# Nanobody design against 6-carboxy-5,6,7,8-tetrahydropterin synthase

An arginine on a helix, with a tryptophan and several glutamines beside it, marked the binding site on this 6-carboxy-5,6,7,8-tetrahydropterin synthase from Gemmatimonadota. All structures and binding outcomes here were predicted from models, not measured.

Target sequence, possibly one domain of the enzyme: MFLLNVKASYDSAHFLRNYKGKCENLHGHHYVVEAGLAFEDVGEGGMAFDFGDAKRHLRAIANELDHRNINDIPPFTELEPSAENQARWIFQQMQARLGAEGQNLVYVKVWETPNQWAQYSPKPTW

Starting nanobody: QVQLQESGGGLVQAGGSLRLSCAASGSTVSILYVGWYRQAPGKLRELVAAITDTGGTYYADSVKGRFTISRDNAKNTVYLQMNSLKAEDTAVYYCNADIIVKRGLYDYWGQGTQVTVSS

Backbone model:
């Protein structure tokens, strides 16, 4: 079993409507998003999957969020744009973009700061 | 509160077709993502098709080209059209949906509908 990891980053703003205290002010973050793909084997003459394709798809999703207020981007016009909800949504977008290799997608992790992350997986990886 | 109801299962001969429906009921809801899973006796539950909020689709290799997932947001319903059915498609089919309720995202499962493909 091999685990392949790709990452991208985006700089985005958001606000939370249900947060008490200083909530509802616009906040900016440098997000790092990671996607993990699992394969049972890597053939002797090559790889089971091309990192370039996975990186390209993840970059495309990140670019849709980059330099924007996430609250203006569906589904986050209705859904709170927490790191948890971002990770789950990015997983679903990535799964669809990967085609056949969508079955190999195991997790998406969103780093809200260098010290804080949320990870989504249909099955726990922990 | 929110409930998912599958329908459209039944007995069908190999080579035949069925259309499954998964309807969400309850308060004001927005369906973000729906996956159709299946589980045959003695086997693990597997994802066979999924559809995103933006209309992107995923299909397992075992059903690609034979199954089509679609959604009707006005009816809060997702469909699985199953064509060219094979005996190995016999299973209980479950819909699983991520649904937005009051700015939160919640996971729901239907109770399942039996599909039996006879030779």
């Amino acid at each position: 079993m091999f685990l392949l990891n790709v990452k991208a980053s985006y700089d985005s703003a958001h606000f939370l409507r249900n947060y008490k205290g200083k909530c509802e002010n616009l906040h900016g973050h440098h997000y790092v998003v990671e996607a993990g793909l699992a394969f049972e084997d890597v053939g002797e003459g090559g790889m089971a999957f091309d990192f370039g394709d996975a990186k390209r798809h993840l970059r495309a999703i990140a670019n849709e969020l980059d330099h924007r207020n996430i609250n203006d981007i569906p589904p986050f016009t209705e859904l709170e744009p927490s790191a948890e909800n971002q990770a789950r949504w990015i997983f679903q977008q990535m799964q669809a973009r990967l085609g056949a290799e969508g079955q190999n997608l195991v997790y998406v992790k969103v780093w809200e700061t260098p010290n804080q992350w949320a990870q989504y997986s249909p099955k726990p990886t922990w | 509160q929110v409930q998912l109801q599958e329908s459209g299962g039944g007995l069908v001969q190999a080579g035949g077709s069925l259309r499954l429906s998964c309807a969400a009921s309850g308060s004001t809801v927005s369906i973000l993502y729906v996956g159709w899973y299946r589980q045959a006796p003695g086997k693990l539950r597997e994802l066979v098709a999924a559809i995103t909020d933006t209309g992107g689709t995923y299909y397992a290799d075992s059903v690609k080209g034979r199954f089509t997932i679609s959604r009707d947001n006005a009816k809060n319903t997702v469909y699985l059209q199953m064509n060219s059915l094979k005996a190995e498609d016999t299973a209980v089919y479950y819909c699983n949906a991520d649904i937005i309720v009051k700015r939160g995202l919640y996971d729901y499962w239907g109770q399942g509908t039996q599909v039996t493909v006879s030779s």

Numbering runs sequentially along each chain and follows no antibody scheme. Each round changed the parent, meaning the best design so far, and was compared with it.

Round 1. L32W + L105W was predicted to give a severely impaired binder. The binder's Leu32, in CDR1, had rested against target Pro75 and Trp89, and its CDR3 Leu105 against target Leu79 and Arg88. With tryptophans there, no reliable bound arrangement emerged. The larger rings may have crowded the interface, though neither could be blamed individually.

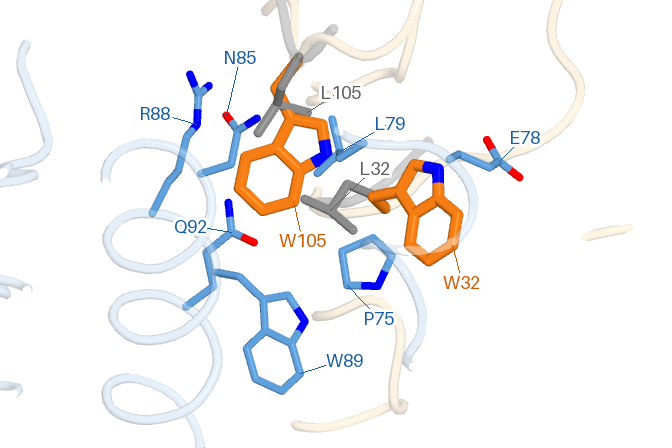
L32W + L105W near target Pro75, Leu79, Arg88 and Trp89, with old side chains gray, new ones orange and target residues blue. Only one of the repeated predictions is pictured each time, with dashes for its possible hydrogen bonds; only those that persist from model to model count as bonds in the text.

Round 2. S30L + L32A sharply decreased the predicted affinity. In CDR1, Ser30 had hydrogen-bonded to target Glu78, which a leucine side chain cannot do, and alanine offered less surface than Leu32 for covering target Pro75 and Trp89. Either loss could have mattered, and the variant could not be placed with confidence.

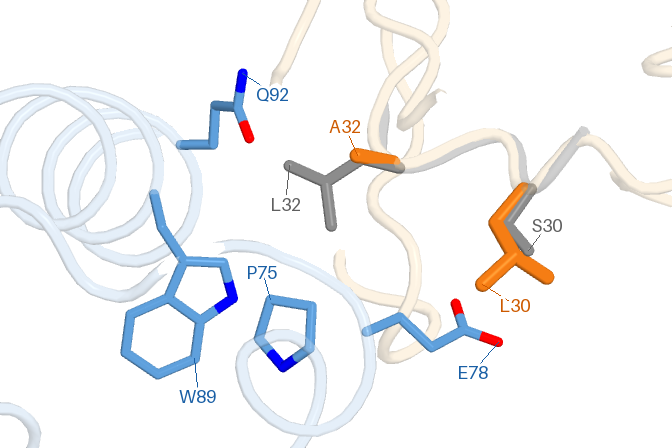
S30L + L32A, overlaid on the parent's pose, near target Pro75, Glu78 and Trp89.

Round 3. There was reason to expect that D98W made binding much weaker. The binder's Asp98, in CDR3, had formed a salt bridge with target Arg88 and a hydrogen bond with target Gln92. Tryptophan removed the charge and added bulk at a polar spot, probably explaining why no dependable complex was found.

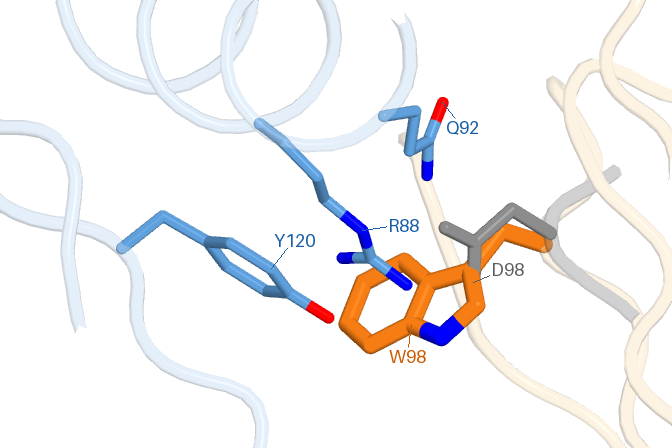
D98W, overlaid on the parent's pose, near target Arg88 and Gln92.

Round 4. The predicted verdict on Y58N was reduced binding. The ring of Tyr58, in CDR2, had lain against target Gln95, Gly102 and Gln103. Asparagine instead hydrogen-bonded to target Gln103 and the backbone of Gly99. These bonds apparently did not make up for the broad contact of the ring.

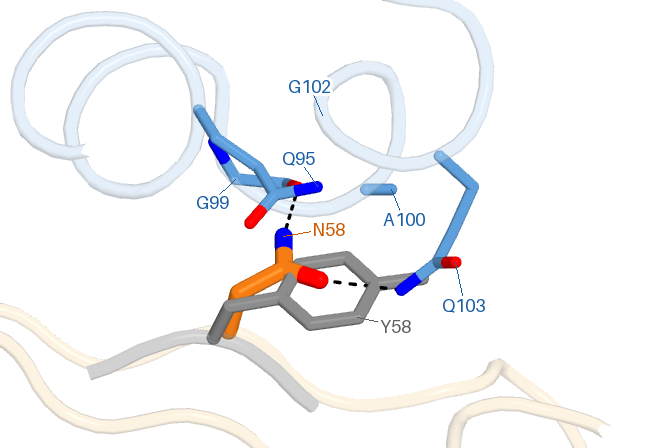
Y58N near target Gln95, Gly99, Gly102 and Gln103.

Round 5. Model output for Y58R + Y106S was greatly impaired binding. The binder's Tyr106, in CDR3, had only grazed target Arg88, whereas Tyr58 had covered the patch around target Gln95. Losing that ring again was a plausible cause, but the variant's placement was uncertain and the serine may have contributed.

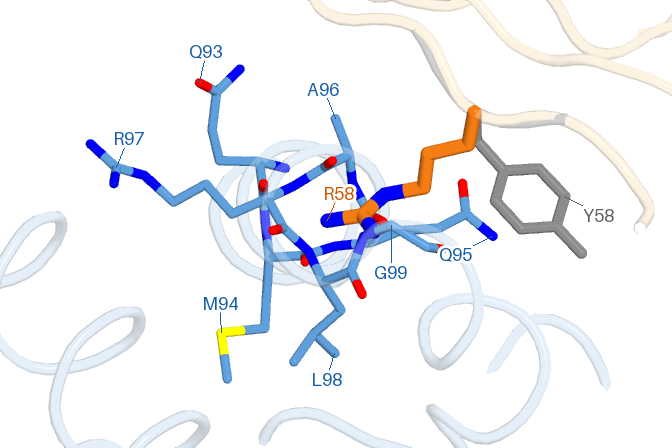
Y58R, overlaid on the parent's pose, near target Gln95, Ala96 and Gly99.

Round 6. Carrying D98L, the binder was expected to attach far less firmly. Leucine is close to aspartate in size but could not pair with target Arg88 or hydrogen-bond to Gln92, and no credible binding mode remained. This suggested that lost polar chemistry was enough to hurt, even without tryptophan's bulk.

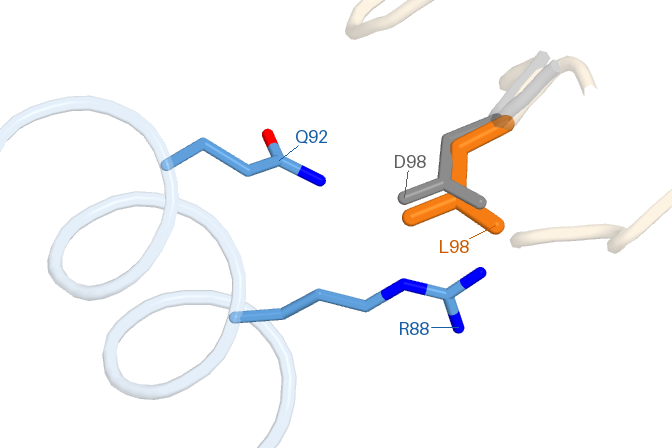
D98L, overlaid on the parent's pose, near target Arg88 and Gln92.

Round 7. G56R + L105I was predicted to yield a much poorer binder. Gly56, in CDR2, had just brushed target Ala96, and arginine put a long, charged side chain there. Isoleucine branches nearer the backbone than Leu105 and may have fitted target Leu79 and Arg88 less well. With no trustworthy complex, the effects could not be separated.

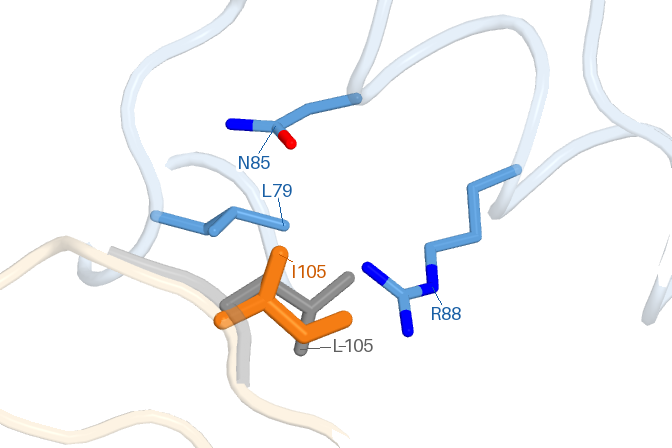
L105I near target Leu79, Asn85 and Arg88.

Round 8. Y106F left the predicted affinity about the same. The binder's Tyr106 had been marginal to target Arg88, and phenylalanine made no consistent target contact, so the hydroxyl seemed dispensable. Elsewhere, binder Asp61 gained a hydrogen bond to target Gln103, without evident benefit. The starting design remained the parent.

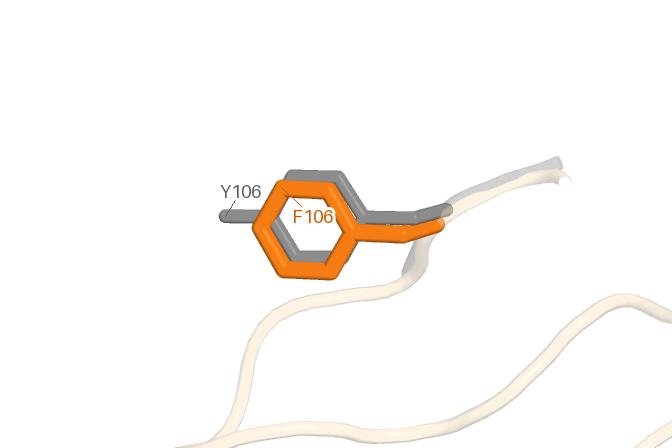
Y106F, with no target residue close enough to be drawn.

Round 9. A50S + D98E was expected to make binding far weaker. Ala50, in CDR2, had made only glancing contact with target Gln95. Glutamate kept the charge of Asp98 but lengthened it, perhaps spoiling the fit to target Arg88 and Gln92. The model settled on no convincing arrangement, and the serine could not be ruled out as the cause.

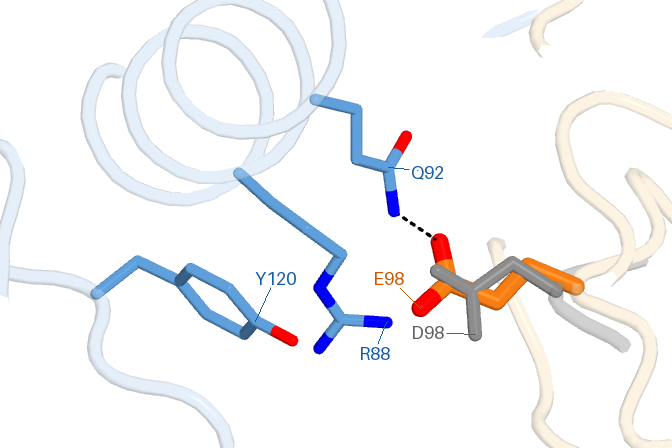
D98E near target Arg88 and Gln92.

Round 10. The modelled verdict on R103H was improved binding. Arg103, in CDR3, had lain against target Arg17 and Glu80, placing like charges close together. Histidine kept those contacts and the backbone-to-backbone hydrogen bond with Glu80, while also touching target Glu78 and hydrogen-bonding to its backbone. Relief of the repulsion from Arg17 probably helped, since histidine is mostly neutral. Elsewhere, binder Asp61 hydrogen-bonded to target Gln103, and the backbone of binder Lys102 to target Asn18. This variant became the parent.

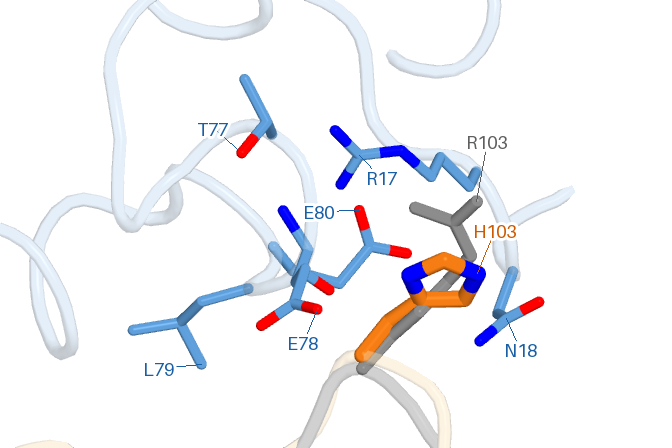
R103H near target Arg17, Glu78 and Glu80.

Round 11. Model output for L32F was severely impaired binding. Phenylalanine kept the hydrophobic character of the binder's Leu32, yet gave no reliable complex. The space beside target Pro75 and Trp89 seemed to suit leucine's shape better than a rigid ring. This single substitution also suggested that position 32 alone could have accounted for round 1.

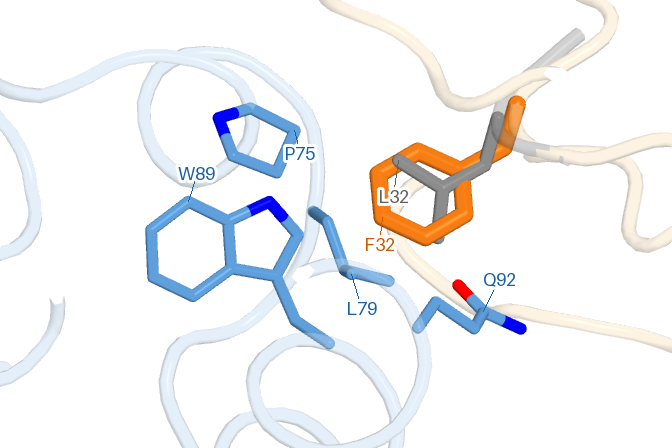
L32F near target Pro75 and Trp89.

Round 12. With D53L, the binder was predicted to hold the target much less firmly. Asp53, in CDR2, had hydrogen-bonded to target Trp89 and Gln93. Leucine's side chain cannot accept such bonds, which may be why the variant had no well-defined position on the target.

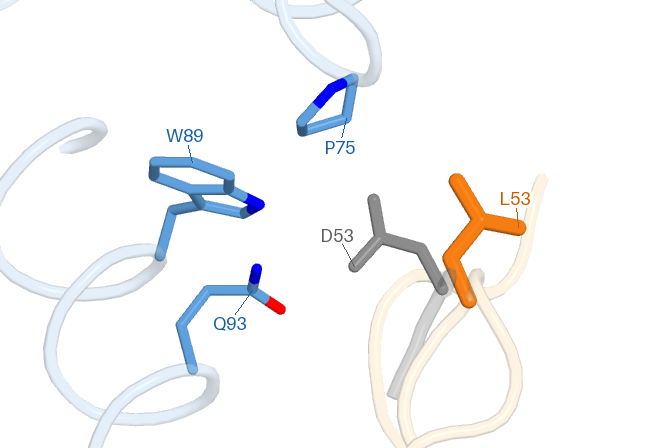
D53L, overlaid on the parent's pose, near target Trp89 and Gln93.

Round 13. H103W + G104N gave a better binder by prediction. Like histidine, the binder's Trp103 lay against target Arg17, Glu78 and Glu80 and kept the backbone bond with Glu80. The hydrogen bonds to the Glu78 backbone and from binder Lys102 to target Asn18 disappeared. Asn104, like the glycine before it, hardly met target Leu79. A broader neutral ring beside Arg17 could explain the gain, but asparagine may also have shaped CDR3. Both substitutions were carried forward.

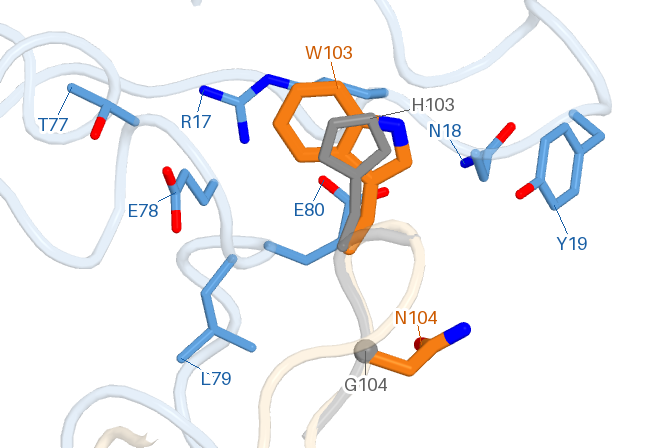
H103W + G104N near target Arg17, Glu78, Leu79 and Glu80.

Round 14. D98T decreased the computed affinity. Threonine hydrogen-bonded to target Arg88 but lost the aspartate's salt bridge and its bond to target Gln92. Binder Thr52 also lost its packing against Gln92. A small polar residue thus seemed only a partial replacement, although the drop was milder than those seen with tryptophan or leucine in the earlier parent.

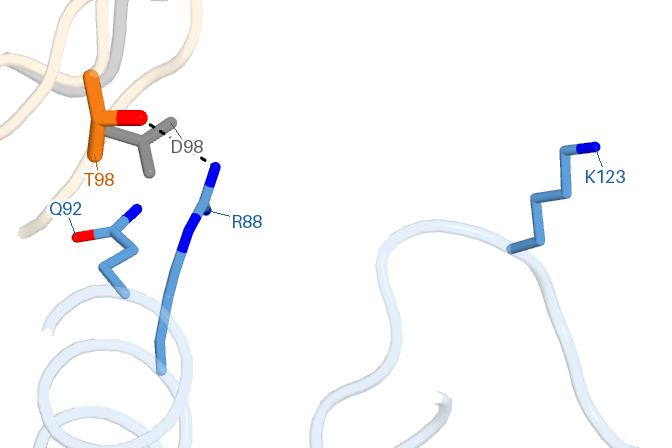
D98T near target Arg88 and Gln92.

Round 15. There was reason to expect weaker binding from T52N + D53M. In CDR2, Thr52 had packed against target Gln92, whereas asparagine only skimmed Gln92, Gln93 and Ala96. Met53 leaned on target Pro75 but gave up the aspartate's hydrogen bonds to Trp89 and Gln93, and binder Thr54 lost its own bond to Gln93. Loss of this polar network probably contributed, though the substitutions were not tested separately.

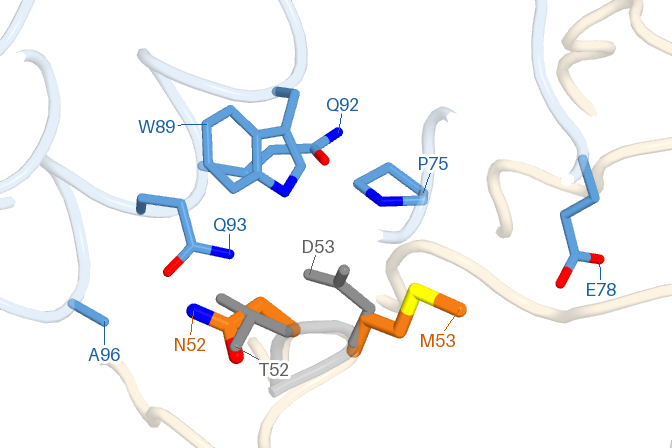
T52N + D53M near target Pro75, Trp89, Gln92 and Gln93.

The best design came from round 13 and differed from the start by R103W + G104N. It was predicted to bind far better than the starting nanobody, with moderate confidence in the modelled interface.

Final sequence: QVQLQESGGGLVQAGGSLRLSCAASGSTVSILYVGWYRQAPGKLRELVAAITDTGGTYYADSVKGRFTISRDNAKNTVYLQMNSLKAEDTAVYYCNADIIVKWNLYDYWGQGTQVTVSS

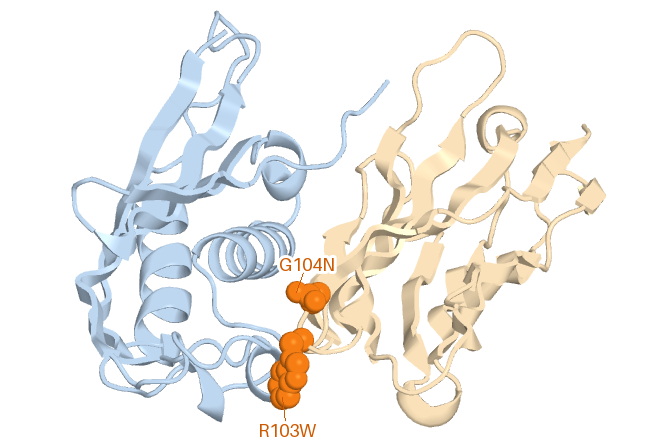
The final complex, with the target pale blue, the binder pale orange and side chains that differ from the start as orange spheres.

Untested contacts in this model included binder Tyr33 with target Gln92 and Gln95, binder Ile100 with target Glu78 and Leu79, a salt bridge from binder Asp107 to target Lys123, and framework Arg45 and Trp109 against target Trp126.

The predictions favored a binder with aspartate at 98 facing target Arg88 and Gln92, aspartate at 53 facing Trp89 and Gln93, leucine at 32 against Pro75, and tyrosine at 58 over Gln95, Gly102 and Gln103. At 103 they favored a neutral aromatic ring beside target Arg17, with tryptophan alongside Asn104 doing best. Leu105 was changed only in combination, so support for keeping it was less direct. The predictions argued against hydrophobic replacements for either aspartate, rings at 32, removal of the ring at 58, and a positive charge next to target Arg17.